Student: The target is the arsenic resistance operon repressor ArsR, from the Terrabacteria group.

Target sequence: MSIQTDVDISGTAAGLKALGDPVRLRLLQELAGRPGGESCVCDLLELFDLSQPTISHHLKVLRGAGLVVSERRGTWMYYRVVTDAVRQLSDALRAMAVVSGSVEECR

Starting binder: PPSYLEEILEILDKNPEDEESFLKAYDIGEKAYKEEGKKEGKEAERIIRQYLLAYGDDSFDEAYKKAKEFEKLLQ

The predicted pose of the binder on its target:
Amino acid sequence: MSIQTDVDISGTAAGLKALGDPVRLRLLQELAGRPGGESCVCDLLELFDLSQPTISHHLKVLRGAGLVVSERRGTWMYYRVVTDAVRQLSDALRAMAVVSGSVEECR
Amino acid sequence: PPSYLEEILEILDKNPEDEESFLKAYDIGEKAYKEEGKKEGKEAERIIRQYLLAYGDDSFDEAYKKAKEFEKLLQ
């Protein structure tokens, strides 16, 4: 399988911006570390010394960036990490760490 | 007919990012408390709070106000 190096700049930037906050990075980390990459939403509130509207805002930013999804199961709300989206960000960064060829002098 | 809890779920599933949905849901939750008792009222409060945590916004002043009033009513 050949590696294509065309990076989706706009999508990568949006995802990185969503994770450029310590609370949001910790939220993603906590979800990813749980079975199935998911948690009941009320358990997420208990992890932080922050207000409910503040936590809800952070979840909205992550959801808007496609890094998490919400889901109702019966009468309980769950959040789950979208692992493919996280992998795409990782791949995009890795592609930028690859340097090939020699630099030819301009002119 | 659907239970009060089913009505709450239907309203919130349809428009979970609209503050009006939460205001309607709390009105139904108060009916659940008054007509079916404290246990049903507490279950309604739990459901609405989960949605508010999952989908709420810091601009939802009236919804958060109703949340506090309902929580106090249920004590």
């Amino acid at each position: 399988m050949s590696i294509q190096t065309d990076v989706d700049i706009s999508g990568t930037a949006a995802g990185l911006k969503a994770l450029g906050d310590p609370v949001r990075l910790r939220l993603l980390q906590e979800l990813a570390g749980r079975p199935g990459g998911e948690s009941c939403v009320c358990d997420l509130l208990e992890l932080f010394d922050l207000s409910q509207p503040t936590i809800s805002h952070h979840l909205k930013v992550l959801r808007g960036a496609g890094l998490v999804v919400s889901e109702r199961r019966g009468t309980w709300m769950y959040y789950r990490v979208v692992t493919d989206a996280v992998r795409q960000l990782s791949d995009a960064l890795r592609a930028m760490a690859v340097v090939s060829g020699s630099v030819e002098e301009c002119r | 007919p659907p239970s009060y809890l089913e009505e709450i779920l239907e309203i919130l599933d349809k428009n979970p990012e609209d503050e009006e949905s939460f205001l309607k849901a709390y009105d139904i939750g108060e009916k659940a408390y008054k007509e079916e008792g404290k246990k049903e009222g507490k279950e309604a409060e739990r459901i609405i709070r989960q949605y508010l945590l999952a989908y709420g916004d810091d601009s939802f002043d009236e919804a958060y106000k109703k949340a506090k009033e309902f929580e106090k009513l249920l004590q």

Tutor: All structures and binding effects here are model predictions, so experiments might show something different.

Student: How does a mutant with D13G, R46Q, I47M and L53K fare?

Tutor: It is predicted to bind far more weakly than the starting design, which we keep. Binder Leu53 originally sits against target Val41, Leu45, Gln52 and Ile55, a mostly nonpolar patch that probably suits a charged lysine poorly. The mutant has no reliable placement, though, and any of the mutations could contribute.

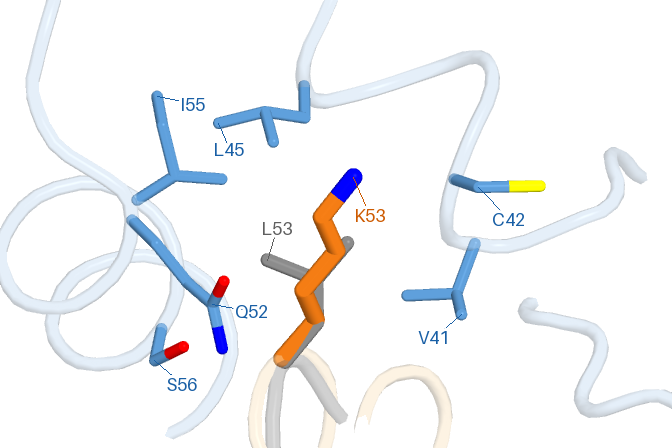
L53K overlaid on the earlier pose near target Val41, Leu45 and Ile55, with the old side chain gray, the new orange and target residues blue. In every panel, a dashed line is a polar contact in that particular model; some don't hold up in repeat predictions, and the text doesn't count them.

Student: What about L9N, D13Q and I47L?

Tutor: Predicted binding is much weaker, and the new contacts are uncertain. In the starting binder, Leu9 rests on target Arg72 while Asp13 forms a salt bridge with it. Neutral glutamine cannot supply that charge pairing.

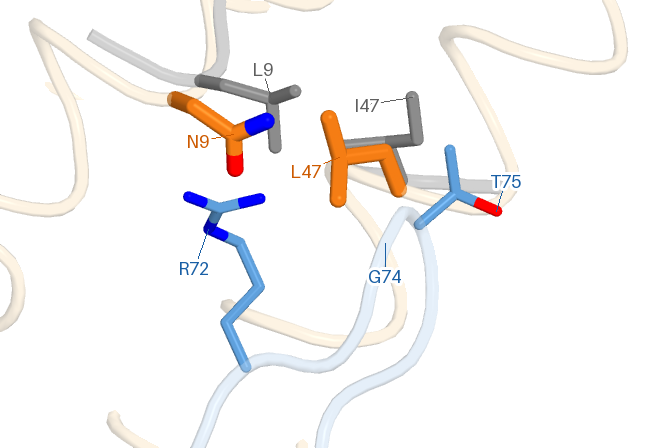
L9N and I47L beside target Arg72, Gly74 and Thr75.

Student: And R46Y, Q50M and L53F?

Tutor: That set is computed to be highly unfavorable, with no dependable pose. Binder Arg46 hydrogen-bonds to target Thr75, and binder Gln50 to the backbone of target Met77. Methionine lacks glutamine's amide, and phenylalanine may crowd the patch that holds binder Leu53.

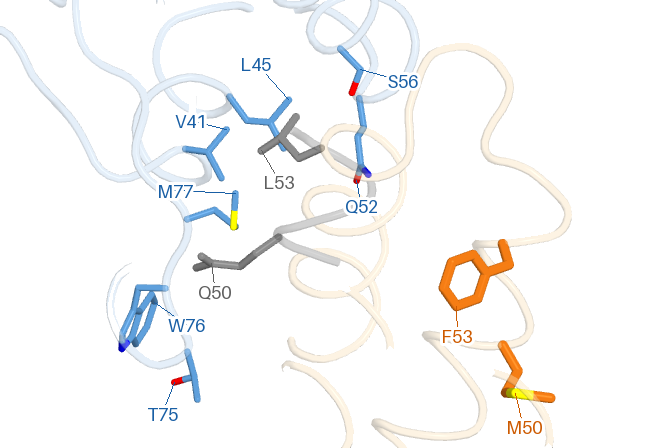
Q50M and L53F overlaid near target Val41, Leu45, Trp76 and Met77.

Student: What happens with E43N, R46K, R49Y and L52F?

Tutor: By the model, this mutant is far less likely to bind. Binder Glu43 and Arg49 only graze the target, and Leu52 bonds through its backbone. Losing binder Arg46's hold on target Thr75 and Trp76 may matter, but there is no trustworthy structure to check.

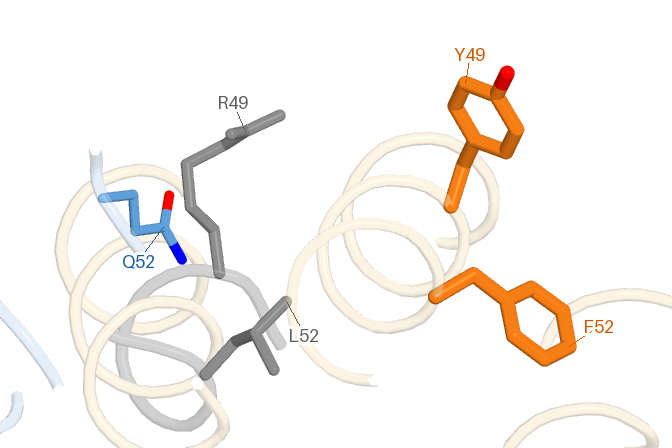
L52F and R49Y overlaid near target Gln52.

Student: How about E43I, Y51N, A54L and Y55D?

Tutor: Predicted binding is far weaker, with the placement unresolved. Binder Tyr51, Ala54 and Tyr55 all lie against target Met77. Replacing both rings with small polar groups plausibly uncovers that methionine, while leucine may not fit alanine's space.

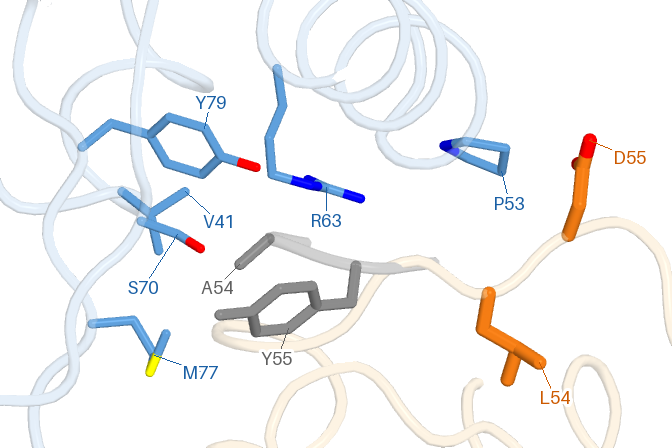
Y55D and A54L overlaid near target Arg63, Ser70, Met77 and Tyr79.

Student: What do E17Y, E43L, D57E and D58N do?

Tutor: They are computed to be very unfavorable, and the mutant's contacts are unclear. Binder Glu17 and Asp57 form salt bridges with target Arg63 and Lys60, respectively. Tyrosine removes the first charge, and the longer glutamate may misplace the second.

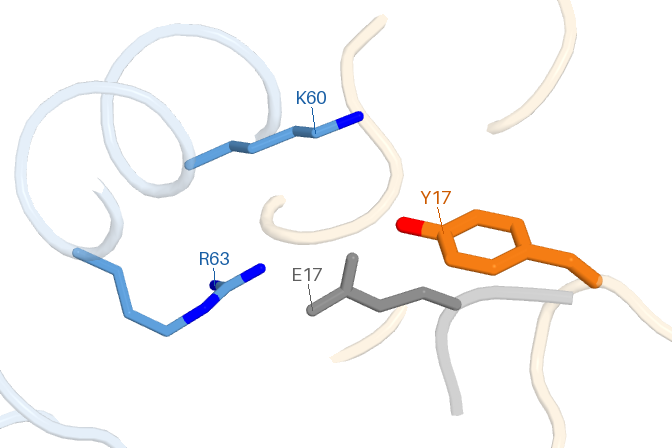
E17Y overlaid near target Lys60 and Arg63.

Student: And L53P, G56N, D57T and Y64F?

Tutor: This mutant is predicted to bind much more weakly, so the start remains the best design so far. No firm pose emerges. Proline could distort the binder's third helix where its backbone bonds to target Ser56, and threonine cannot keep the salt bridge to target Lys60.

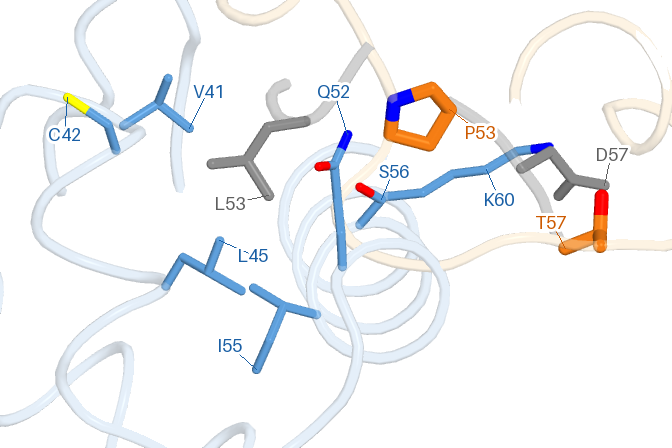
L53P and D57T overlaid near target Val41, Leu45, Ser56 and Lys60.

Student: What about D58P and K68E?

Tutor: Predicted binding is stronger, and both mutations carry forward. Binder Asp58 only brushes target Pro53, whereas Pro58 rests against both Pro53 and His57, suggesting that this surface suits a ring. Binder Tyr64 loses its contact with target Gln52. Binder position 68 makes no lasting contact either way, but its contribution isn't separated out.

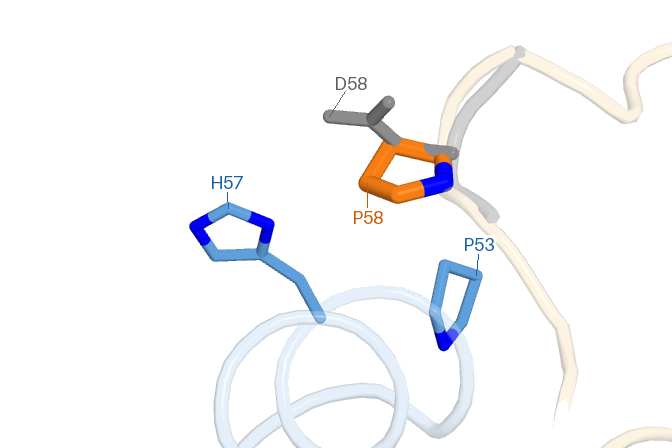
D58P beside target Pro53 and His57.

Student: From that design, how do Q50T, L53T, G56Q and P58L fare?

Tutor: The model makes binding far less likely and cannot place the mutant reliably. Threonine is probably too short to replace binder Gln50 at the backbone of target Met77, and offers less nonpolar surface than binder Leu53.

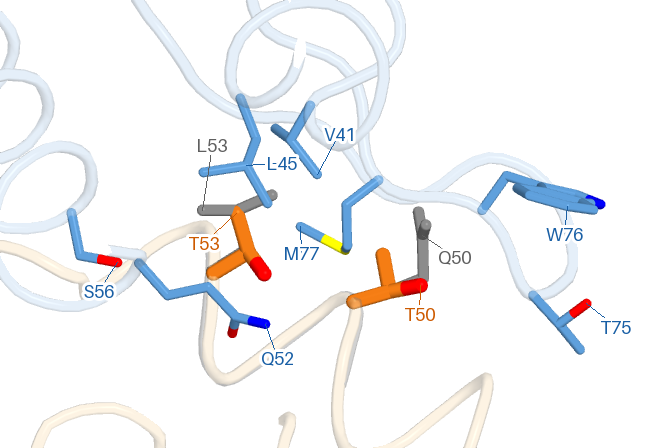
L53T and Q50T overlaid near target Val41, Leu45, Trp76 and Met77.

Student: And L9A, E17A, Q50N and L52M?

Tutor: Predicted binding is much weaker, without a clear pose. The alanines trim side chains that meet target Arg72 and Arg63. Asparagine keeps binder Gln50's amide but may not reach target Met77.

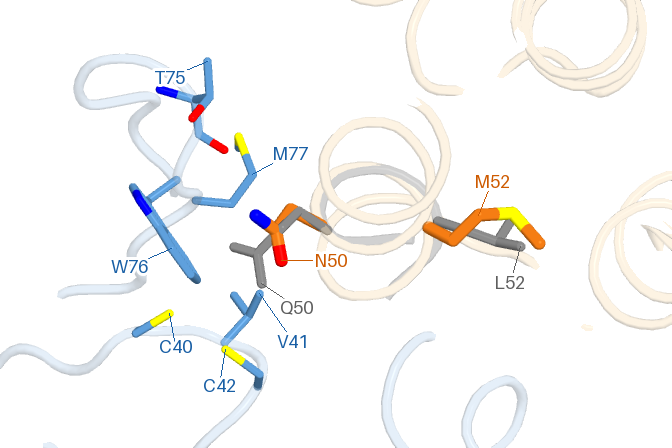
Q50N and L52M overlaid near target Val41, Trp76 and Met77.

Student: What happens with E7Q and K66R?

Tutor: Predicted binding is essentially unchanged, so neither is adopted. These positions, in the binder's first and fourth helices, make no persistent target contact before or after.

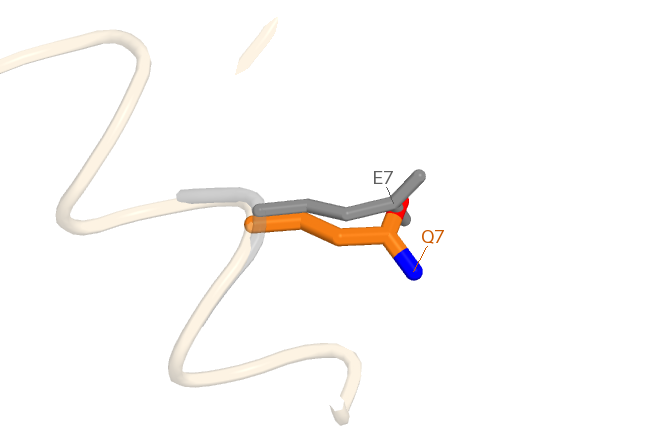
E7Q, with no target residue close enough to draw.

Student: How about I47Q and Y55F?

Tutor: The mutant is predicted to bind more weakly. Binder Gln47 still touches target Thr75, and binder Phe55 still lies against target Arg63, Ser70 and Met77. The hydrogen bond to Ser70 disappears with tyrosine's hydroxyl, a plausible cause, although I47Q may contribute.

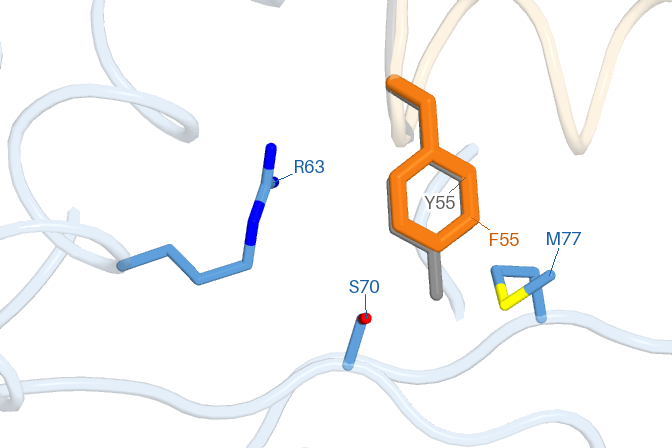
Y55F beside target Arg63, Ser70 and Met77.

Student: What do I47M, Q50K, Y51W and Y55L do?

Tutor: Together they are computed to be strongly unfavorable, leaving the pose uncertain. Binder Gln50, Tyr51 and Tyr55 each combine packing on target Met77 with a hydrogen bond to the target. Their replacements probably cannot match both shape and bonding.

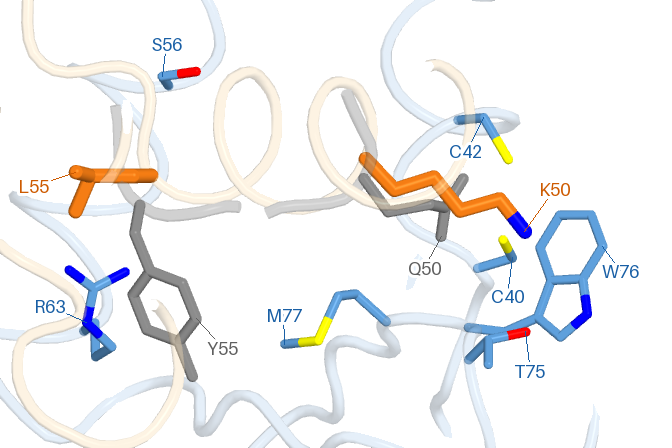
Q50K and Y55L overlaid near target Arg63, Trp76 and Met77.

Student: And L9K, E17Q and Y51L?

Tutor: Binding is much less likely, by the model, and the new contacts are unknown. Binder Leu9 and Tyr51 both lean on target Arg72. Lysine could repel that arginine, leucine cannot hydrogen-bond to it, and glutamine gives up the salt bridge to target Arg63.

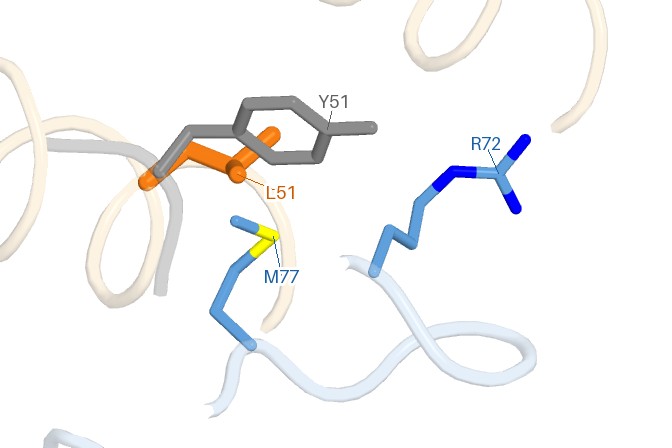
Y51L overlaid near target Arg72 and Met77.

Student: What about Y55L and D57N?

Tutor: Predicted binding is far weaker. Binder Leu55 keeps contact with target Met77 but loses Arg63 and Ser70, and binder Asn57 merely skims target Lys60 where aspartate makes a salt bridge. Binder Gln50 gains contacts with target Val41, Cys42 and Thr75, apparently too little to compensate.

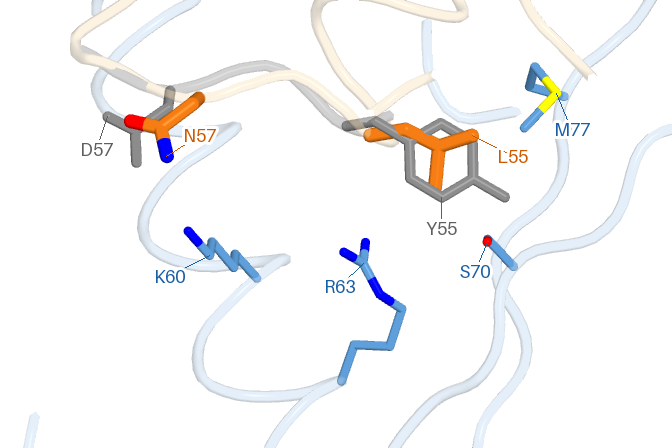
Y55L and D57N beside target Lys60, Arg63, Ser70 and Met77.

Student: How do E7Q, S21A and L53I fare?

Tutor: This mutant is predicted to bind more tightly and becomes the best design so far. Binder Ile53 trades target Ile55 for Cys42 while keeping leucine's other contacts. Binder Gln50 adds packing on target Val41 and a hydrogen bond to the backbone of target Thr75. Isoleucine's shape may fit the patch better, though it arrives with two mutations that lack steady contacts and could also matter.

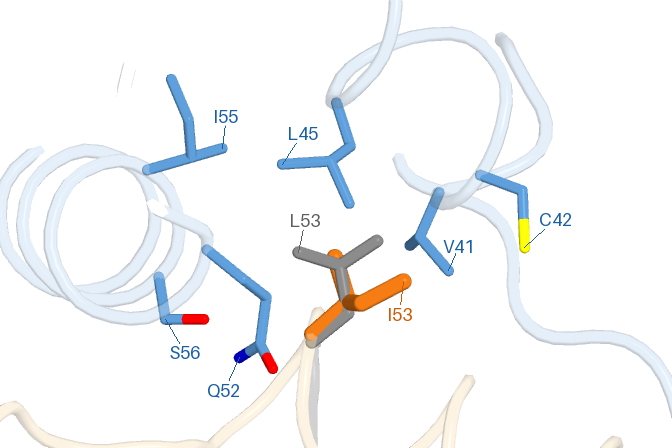
L53I beside target Val41, Cys42, Leu45, Gln52 and Ile55.

Student: On that design, what about Q50N, L52I and Y55K?

Tutor: They are computed to be very unfavorable, with no convincing placement. Shortening binder Gln50 may break its bonds to the backbone of target Thr75 and Met77, and binder Lys55 would bring a positive charge near target Arg63.

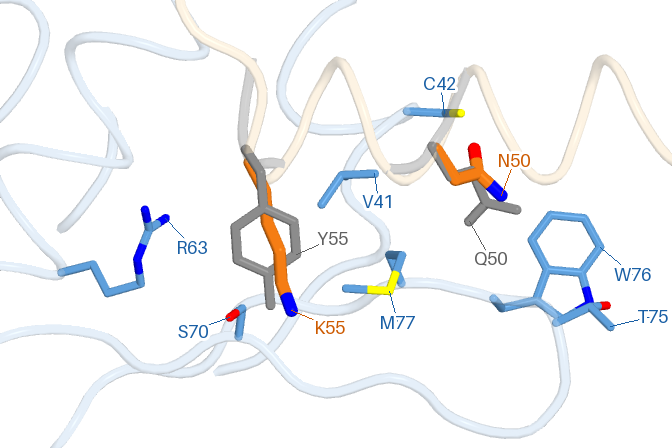
Q50N and Y55K overlaid near target Arg63, Thr75 and Met77.

Student: And L5I with K66R?

Tutor: Predicted binding stays about the same, and the pair is not kept. Neither binder position steadily engages the target with either side chain.

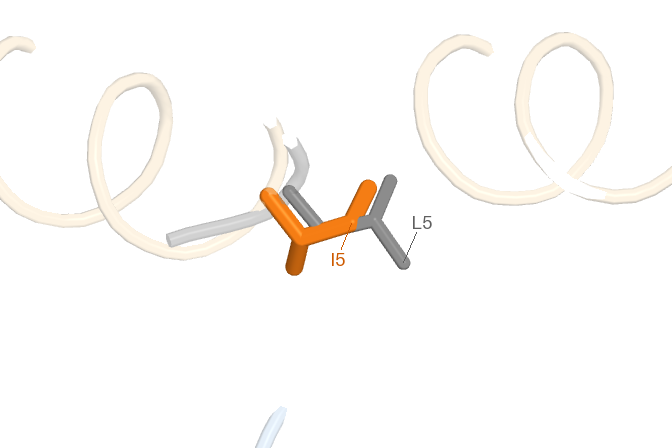
L5I, with no target residue close enough to draw.

Student: What happens with L5I, I11L, P58Y and E62K?

Tutor: Predicted binding is stronger, and all four are kept. Binder Tyr58 retains proline's contacts with target Pro53 and His57 and adds Thr54, plausibly because its larger ring covers more surface. The other positions have no stable target contact, but P58Y is not tested alone.

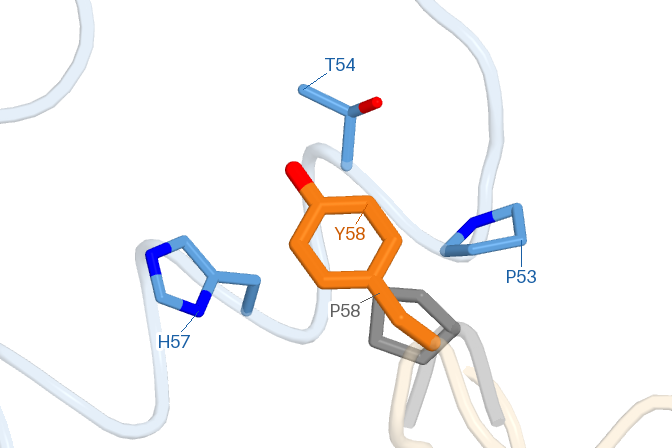
P58Y beside target Pro53, Thr54 and His57.

Student: Which design is best overall?

Tutor: That one, which is predicted to bind far more tightly than the start and has a confidently modelled interface. It carries L5I, E7Q, I11L, S21A, L53I, D58Y, E62K and K68E.

Final binder: PPSYIEQILELLDKNPEDEEAFLKAYDIGEKAYKEEGKKEGKEAERIIRQYLIAYGDYSFDKAYKKAEEFEKLLQ

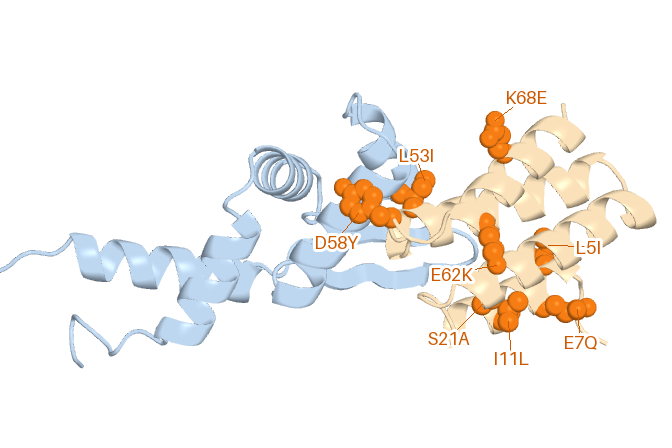
The final complex, with the target pale blue, the binder pale orange and side chains that differ from the start as orange spheres.

Student: So what does this target want from a binder?

Tutor: The predictions favor an interface built on the binder's third helix. Around target Met77, that means side chains that both pack and hydrogen-bond: binder Gln50 reaching the target backbone, Tyr51 meeting target Arg72, and Tyr55 offering its hydroxyl to target Ser70. Binder Arg46 holds target Thr75 and Trp76. Binder position 53 suits a branched nonpolar residue, with isoleucine in the best design, and loop position 58 suits a ring such as tyrosine. Acidic binder residues Asp13, Glu17 and Asp57 pair with target Arg72, Arg63 and Lys60, respectively.

The predictions disfavor mutants that neutralize those acids, replace binder Gln50, Tyr51 or Tyr55, or put a charged, polar, aromatic or proline residue at binder position 53. Every mutant combines several mutations, so each single-position preference remains an inference.